The target is a Streptomyces Cupin 2 conserved barrel domain-containing protein: MHAVLRDRVQNAAAESEVYRIRIQSGAVQCSAHVPCAEEHLLVFSGTARVGPASAPFEVSPGSHARWAADVPHQYEAVGSDVEGVLVVRYPVE

The starting antibody Fv, with VH and VL each numbered sequentially: VH: QVQLVESGGGLVQPGGSLRLSCAASGFTFSRYYMSWVRQAPGKGLEWVSAIGGYDGDTYYADSVKGRFTISRDNSKNTLYLQMNSLRAEDTAVYYCARIGGPFFWASYLDVWGQGTLVTVSS VL: QSALTQPASVSGSPGQSITISCTGTSSNIGYGANVSWYQQHPGKAPKLMIYGDSRRPSGVSNRFSGSKSGNTASLTISGLQAGDEADYYCSSVDFSRDQVVFGTGTKVEIK

Folding the sequences together gives this model.
Amino acid sequence: MHAVLRDRVQNAAAESEVYRIRIQSGAVQCSAHVPCAEEHLLVFSGTARVGPASAPFEVSPGSHARWAADVPHQYEAVGSDVEGVLVVRYPVE
Amino acid sequence: QVQLVESGGGLVQPGGSLRLSCAASGFTFSRYYMSWVRQAPGKGLEWVSAIGGYDGDTYYADSVKGRFTISRDNSKNTLYLQMNSLRAEDTAVYYCARIGGPFFWASYLDVWGQGTLVTVSS
Amino acid sequence: QSALTQPASVSGSPGQSITISCTGTSSNIGYGANVSWYQQHPGKAPKLMIYGDSRRPSGVSNRFSGSKSGNTASLTISGLQAGDEADYYCSSVDFSRDQVVFGTGTKVEIK
């Protein structure tokens, strides 16, 4: 997986990091974050299999999804490479 | 205060082994990717290895792959580097560093320890 | 090991601006990988000065600025001061190897 930080913004409710991502076909990547972290993915091309590693789900081009990222989670390209934007959101204490 | 404190450096013969430790404090250790970076005397920085916080995904420089093993114990807030088959070119100050973002692929090293010296000499 | 290319040294007078270049390849900076910059005084650990190409961590002076275009990133130090005399390293991820790479290092000298 390739990730490039594009922006980092904070408001009264949350801090958000915005990444342009590419998930290479046949690759599975795993990560975990602090409690209460969540991720949002908008897919531009390809079909992504993402979310909690125990119960991943598919996201089609033009669709978006949200999942809890404070548990083991994955990023997978189903068939072709995936291009998208990933937002990592942390609540402000 | 965010702190990283390395230990376990010393003098070792070629072919020997050494285990470095890095004690972390002042932050949620399990959230962060962690890294080892080394600097030979009078030389530049050389990245060595990194490890993910929760699932423990690992990354290595070609120069150490197969000889060094990065690991962590999140219950002890401690990062480790097991160094085997040591060579003279492994002589360096070894820094423990924290990766500031949630992804290896956008790595930046936002917190550094003071380093521990490893000398590999006959 | 591949390294990002930096000039060995850059010098300037107090109050002037200097720029340090960092040139990579199509698998790292040229692919769009984020660049970070580190300052190191003799006998000290490195300190993060810039991340995400141009972002400053809290507590880093706005005299330090970063930019990136094509295969090349740049660190600019404006209002050069004696305390800026140090070694400077750039860094990025190489996406073809899944490795972090550092630049060759630049010594900044105040004349």
């Amino acid at each position: 997986m390739h990730a490039v930080l594009r922006d980092r913004v904070q408001n009264a409710a949350a801090e958000s990091e915005v990444y342009r991502i590419r998930i290479q076909s046949g690759a599975v990547q795993c990560s975990a974050h602090v409690p209460c972290a969540e991720e949002h993915l908008l897919v531009f091309s390809g079909t992504a299999r993402v979310g909690p590693a125990s119960a991943p789900f598919e996201v089609s081009p033009g669709s978006h999804a949200r999942w809890a990222a404070d548990v083991p989670h994955q990023y997978e390209a189903v068939g072709s490479d995936v291009e998208g934007v990933l937002v990592v959101r942390y609540p402000v204490e | 205060q965010v702190q990283l404190v390395e230990s376990g450096g010393g003098l070792v013969q070629p072919g020997g082994s050494l285990r470095l430790s890095c004690a972390a404090s002042g932050f949620t250790f399990s959230r962060y990717y962690m890294s080892w970076v080394r600097q030979a005397p009078g030389k530049g920085l050389e990245w060595v290895s990194a490890i993910g916080g929760y699932d423990g995904d690992t990354y290595y420089a070609d120069s150490v792959k197969g000889r060094f093993t990065i690991s962590r114990d999140n219950s002890k807030n401690t990062l480790y580097l097991q160094m085997n088959s040591l060579r003279a070119e492994d002589t360096a100050v070894y820094y423990c560093a924290r990766i500031g973002g949630p992804f290896f692929w956008a790595s930046y090293l936002d917190v550094w320890g003071q380093g521990t010296l490893v000398t590999v000499s006959s | 090991q591949s390294a990002l290319t930096q000039p060995a040294s850059v010098s300037g007078s107090p109050g002037q601006s200097i720029t340090i270049s960092c040139t990579g390849t199509s698998s790292n900076i040229g692919y769009g990988a984020n660049v970070s910059w580190y300052q190191q005084h003799p006998g000290k650990a490195p300190k993060l000065m810039i991340y995400g190409d141009s972002r400053r961590p809290s507590g880093v002076s706005n005299r330090f600025s970063g930019s990136k275009s094509g295969n090349t990133a740049s660190l600019t130090i404006s209002g050069l001061q004696a305390g800026d005399e140090a070694d400077y390293y750039c860094s990025s991820v190489d996406f073809s190897r899944d490795q972090v790479v550092f630049g060759t290092g630049t010594k900044v000298e105040i004349k």

All structures and all effects on binding described here are computed predictions, not measurements.

## Candidate 1

VL Y31E/Y51W replaces two tyrosines: VL Tyr31 hydrogen-bonds to target His2 and Arg22, and VL Tyr51 to target Arg8. Were the binder to take on both replacements, the predicted result would be a large loss of binding.

VL Glu31 forms a salt bridge with target Arg6, while VL Trp51 only grazes target Glu17. The new charge pair probably cannot repay the lost hydrogen bonds. The starting sequence remains the working design.

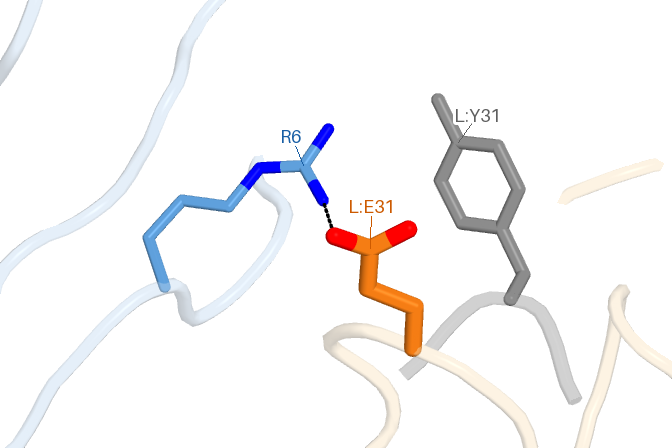
VL Y31E near target Arg6, with the old binder overlaid on the new pose, the old side chain gray, the new one orange and the target residue blue. Only one of the repeated predictions is pictured each time, with dashes for its possible hydrogen bonds; some don't hold up in repeat predictions, and the text doesn't count them.

## Candidate 2

VH F103M alters a CDR-H3 phenylalanine nestled among target Met1, Ala3, Tyr19, Tyr75, Leu86 and Val88. The computed verdict is that it destabilizes binding.

Methionine keeps much of this packing but loses target Tyr75 and Val88. A flexible chain seems to fill this hydrophobic pocket less well than a broad ring, so the phenylalanine stays.

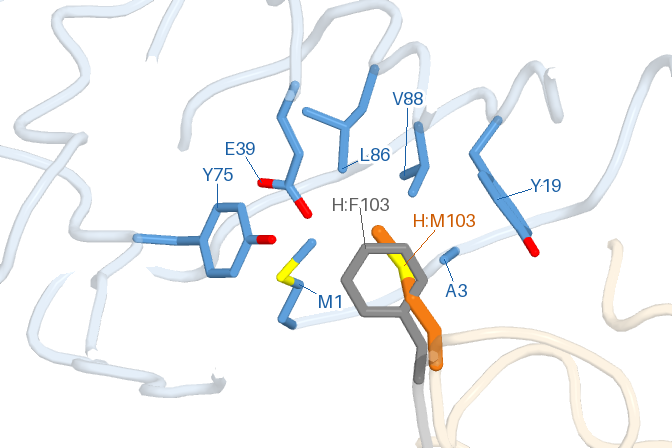
VH F103M among target Met1, Ala3, Tyr19, Tyr75, Leu86 and Val88.

## Candidate 3

VH F103N/VL F95P changes the same pocket residue and a CDR-L3 phenylalanine lying against target His2 and Val4. This candidate is predicted to leave the binder far less able to bind.

The binder cannot be placed reliably, so there are no new contacts to read. Removing two aromatic surfaces is a plausible cause, and neither replacement is kept.

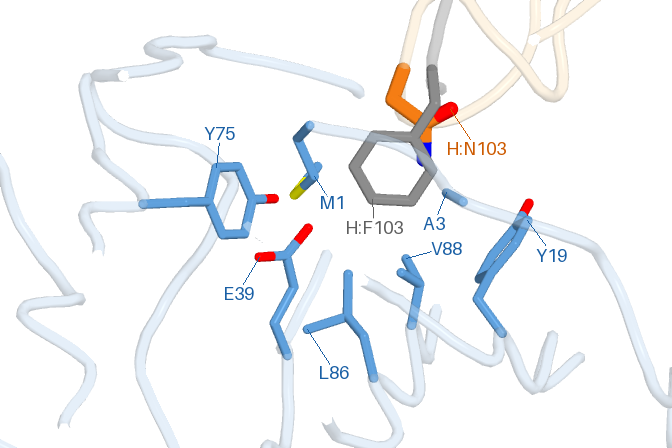
VH F103N, shown with target Met1, Ala3, Tyr19, Tyr75, Leu86 and Val88.

## Candidate 4

VH W105E replaces a CDR-H3 tryptophan that covers target Met1, His2, Ala3 and Gln29 and hydrogen-bonds to the Met1 backbone. As modelled, this candidate should bind less tightly than the working design.

Glutamate still touches the target's N-terminal residues and hydrogen-bonds to its Gln29, but the backbone bond is gone. Partly burying a charge may cost more than the new bond returns. The replacement is dropped.

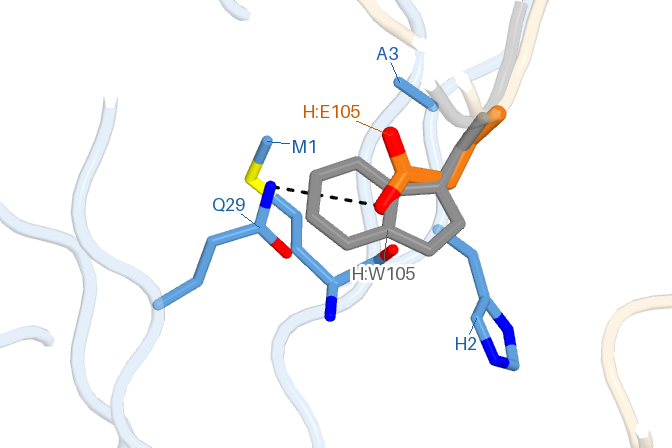
VH W105E beside target Met1, His2, Ala3 and Gln29.

## Candidate 5

In VH Y33E/VL R55T, the outgoing tyrosine just brushes target Cys30 and Ser31, while the arginine lies against target Arg8 and forms a salt bridge with Asp7. The prediction is that binding stays about the same.

Neither new residue holds a steady contact, though VL Asp98 gains a hydrogen bond to target His2. The lost salt bridge may be worth little, or be offset elsewhere. The working design is unchanged.

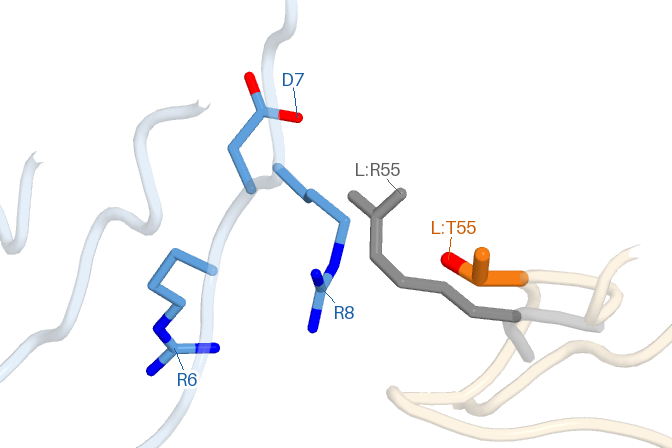
VL R55T near target Arg6, Asp7 and Arg8.

## Candidate 6

VH P102R/VL G32W enlarges a CDR-H3 proline resting on target Tyr19, His33 and Val88, and a CDR-L1 glycine that scarcely reaches target Val4. Were the binder to adopt the pair, the expected result would be improved binding.

The pose shifts. VH Arg102 forms a salt bridge with target Glu39 and hydrogen-bonds to Ser31, His73 and Tyr75, while its backbone bonds to target Glu17 and Tyr19. VL Trp32 spreads across the target strands at His2 to Val4 and Arg20 to Arg22. Both appear to fill unused space, and their contributions cannot be separated here. This becomes the working design.

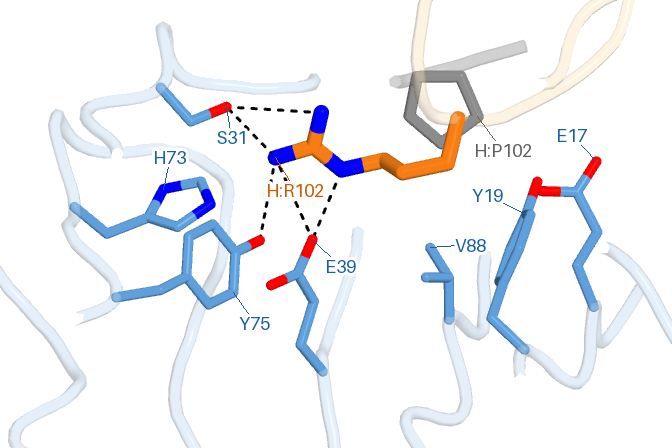
VH P102R among target Glu17, Tyr19, Ser31, Glu39, His73 and Tyr75.

## Candidate 7

VH D55L/F103L replaces a CDR-H2 aspartate that now skims target Ala32, along with the pocket phenylalanine. The computed verdict is a severe destabilization of binding.

VH Leu55 meets target Ser31 and Pro72, but VH Leu103 retains only target Tyr19, and VH Arg102 loses its salt bridge. An underfilled pocket may unsettle the neighboring arginine, although either replacement could contribute. Both are discarded.

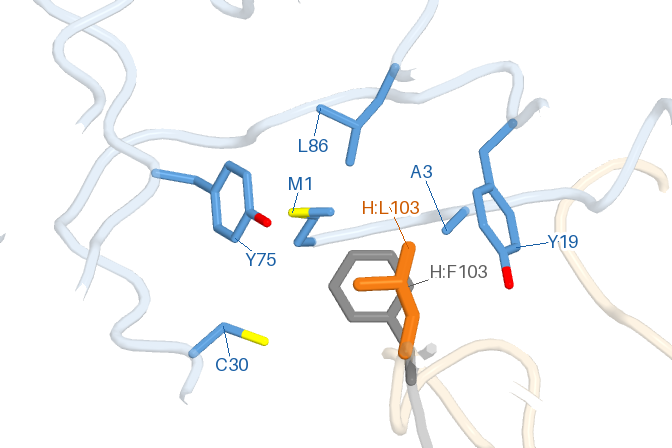
VH F103L among target Met1, Ala3, Tyr19, Tyr75 and Leu86.

## Candidate 8

VH F27R/VL D53F removes a CDR-H1 phenylalanine in marginal contact with target Glu93 and a CDR-L2 aspartate salt-bridged to target Arg6. This candidate is expected to leave the binder less able to bind.

VH Arg27 finds no stable partner on the target, and VL Phe53 leans on target Val4 and Arg6. That packing may be a poor trade for the charge pair, or CDR-H1 may miss its phenylalanine's support. Neither replacement is carried forward.

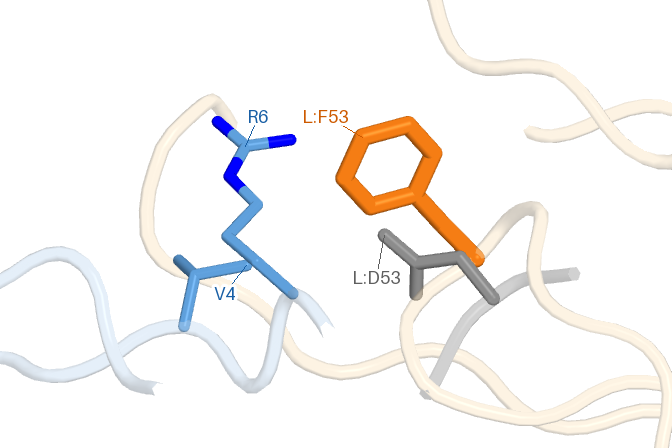
VL D53F beside target Val4 and Arg6.

## Candidate 9

VH Y54K/F103T changes a CDR-H2 tyrosine that sits against target His33 and Pro35, and again the pocket phenylalanine. By prediction, this candidate should bind less tightly than the working design.

VH Lys54 keeps only target His33. VH Thr103 hydrogen-bonds to target Tyr19 but loses the rest of the pocket, and the VH Arg102 salt bridge breaks again. Poor pocket filling is a likely contributor, and the working design stands.

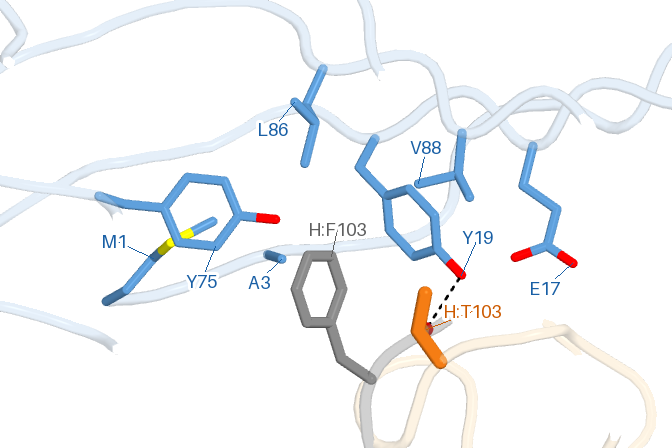
VH F103T among target Met1, Ala3, Tyr19, Tyr75 and Leu86.

## Candidate 10

VH G101A/R102P adds a methyl group to a glycine lightly touching target Glu17, Tyr19 and Tyr90, and reverts the arginine paired with target Glu39. The expectation is that this greatly weakens binding.

VH Ala101 grazes target Tyr19, which is also all that VH Pro102 contacts. Proline has neither a polar side chain nor a backbone NH, so the vanished hydrogen-bond network is the likeliest explanation. The pair is set aside.

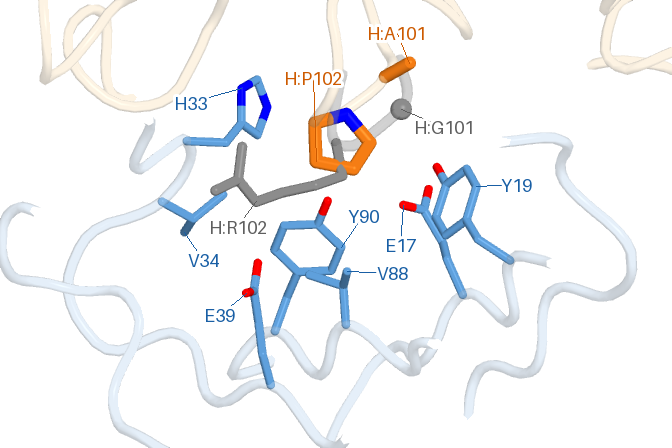
VH G101A/R102P with target Glu17, Tyr19, Val34, Glu39 and Val88.

## Candidate 11

VH R102Y exchanges only the arginine, whose side chain bonds to target Ser31, Glu39, His73 and Tyr75. Were the binder to take on tyrosine here, predicted binding would hardly change.

VH Tyr102 preserves the backbone bonds and the packing against target Tyr19, Val34 and Val88. It also hydrogen-bonds to target Glu39, His73 and the Ala32 backbone. This suggests that reach and hydrogen bonding matter more than positive charge. The working design keeps arginine.

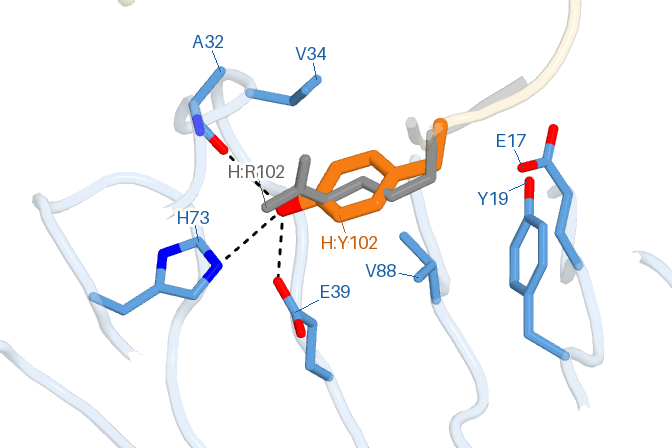
VH R102Y among target Glu17, Tyr19, Ala32, Glu39 and His73.

## Candidate 12

VH W105I replaces a tryptophan that, in the shifted pose, rests only on target Gln29. The computed verdict is that it stabilizes binding.

Isoleucine settles against target His2 and Ala3, while VH Ala106 regains target Tyr19 and VH Asp55 bonds to the target's Ala32 backbone. A compact, uncharged side chain probably suits this pose better, even though VL Asp53 loses its salt bridge. The replacement joins the working design.

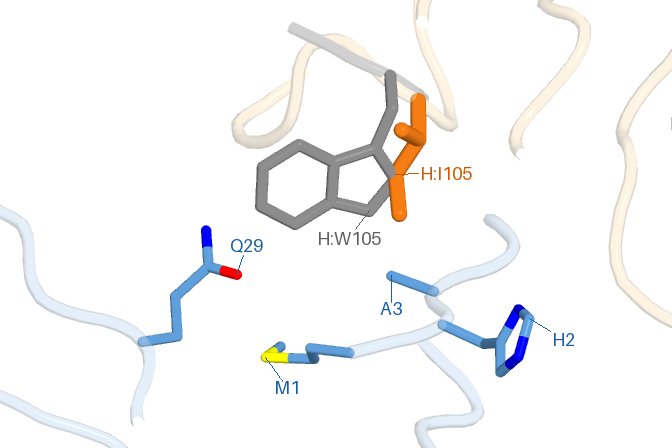
VH W105I beside target Met1, His2, Ala3 and Gln29.

## Candidate 13

VH Y54N removes a ring that now lies along the target loop at Ala32, His33 and Val34. This candidate is predicted to leave the binder about as able to bind as before.

Asparagine hydrogen-bonds to both the backbone and side chain of target His33. These polar contacts seem to balance the lost packing, and the working design stays as it is.

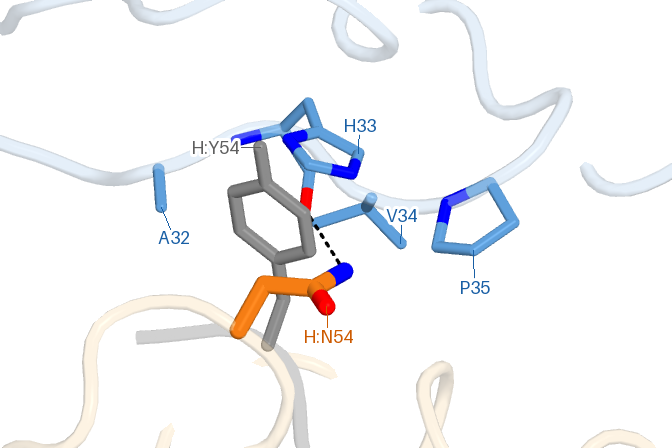
VH Y54N beside target Ala32, His33, Val34 and Pro35.

## Candidate 14

VH Y54N/G101A replaces the same loop-facing tyrosine together with the glycine that skims target Glu17 and Tyr19. As modelled, this candidate should bind more tightly than the working design.

VH Asn54 again bonds to target His33, and VH Ala101 remains in slight contact. Elsewhere, VH Thr28 reaches target Pro35, and VH Arg31 gains a salt bridge to target Glu17 while nearing the like-charged Arg8. Since VH Y54N alone is neutral, alanine makes the difference in this background. Its contacts do not explain why; perhaps it stiffens CDR-H3. Both replacements are carried forward.

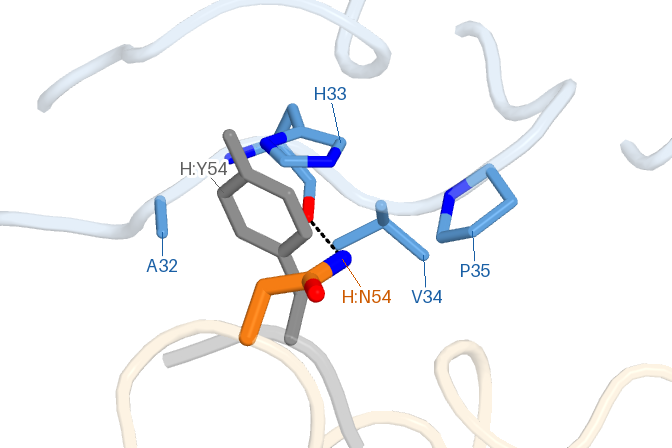
VH Y54N in the paired candidate, with target Ala32, His33, Val34 and Pro35.

## Candidate 15

VL N34R/Y51G changes an asparagine that touches target Val4 and bonds to the Leu5 backbone, and a framework tyrosine lying on target Leu5 and Arg8. The prediction is that binding weakens sharply.

No dependable pose emerges. Arginine might be crowded or repelled beside this basic target strand, and glycine offers no side chain for packing. Neither is kept.

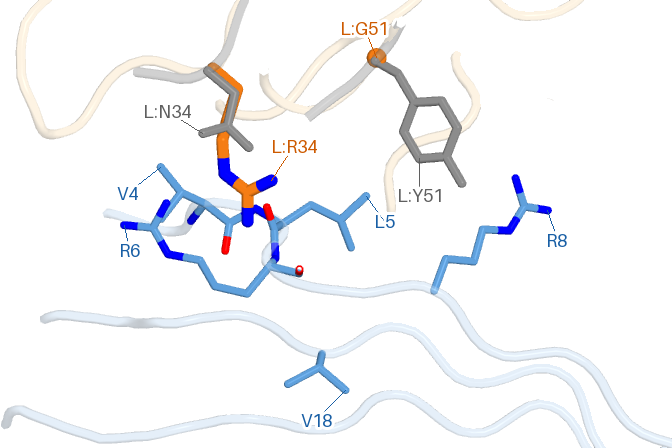
VL N34R/Y51G overlaid on the earlier design's pose, with target Val4, Leu5, Arg6 and Arg8.

## Candidate 16

VH Y108M/VL Y51L replaces two tyrosines that both contact target Leu5 and Arg8, with VH Tyr108 hydrogen-bonding to the arginine. Were the binder to accept both, the expected result would be a large loss of binding.

Both new side chains make only glancing contact, and a new salt bridge from VH Asp110 to target Arg8 does not compensate. The tyrosines' shape and polarity probably suit this strand, though neither is tested alone. Both stay.

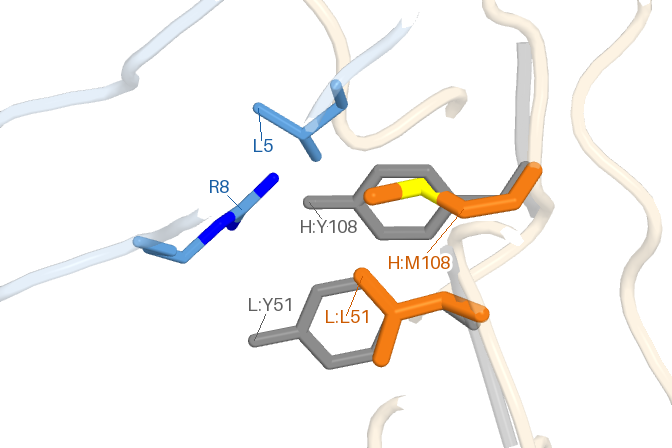
VH Y108M/VL Y51L near target Leu5 and Arg8.

## What the predictions favor

The best design carries VH Y54N/G101A/P102R/W105I and VL G32W. Its interface is confidently modelled, and it is predicted to bind far better than the start.

Its sequence is: VH: QVQLVESGGGLVQPGGSLRLSCAASGFTFSRYYMSWVRQAPGKGLEWVSAIGGNDGDTYYADSVKGRFTISRDNSKNTLYLQMNSLRAEDTAVYYCARIGARFFIASYLDVWGQGTLVTVSS VL: QSALTQPASVSGSPGQSITISCTGTSSNIGYWANVSWYQQHPGKAPKLMIYGDSRRPSGVSNRFSGSKSGNTASLTISGLQAGDEADYYCSSVDFSRDQVVFGTGTKVEIK

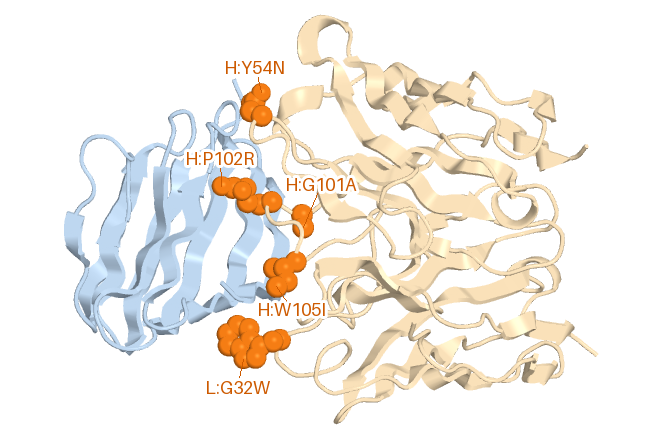
The final complex, with the target pale blue, the binder pale orange and side chains that differ from the start as orange spheres.

The predictions favor an interface centered on CDR-H3. VH position 102 suits a long hydrogen-bonding side chain, arginine or tyrosine, that reaches target Glu39 and His73. VH position 103 prefers phenylalanine for the pocket around target Tyr19, Tyr75 and Leu86. In the final pose, isoleucine suits VH position 105, and VH Ala101 helps when paired with VH Asn54, which bonds to target His33.

Along the target's N-terminal strand, the favored design uses the broad ring of VL Trp32, a hydrogen bond from VL Asn34 to the target backbone, and VL Tyr51 and VH Tyr108 against target Leu5 and Arg8. The evidence for these four comes only from paired replacements.

The predictions argue against proline at VH 102, smaller or nonaromatic residues at VH 103, glutamate at VH 105, and combinations that remove VL Tyr51. They also caution against trusting a new salt bridge when it comes at the cost of established packing and hydrogen bonds.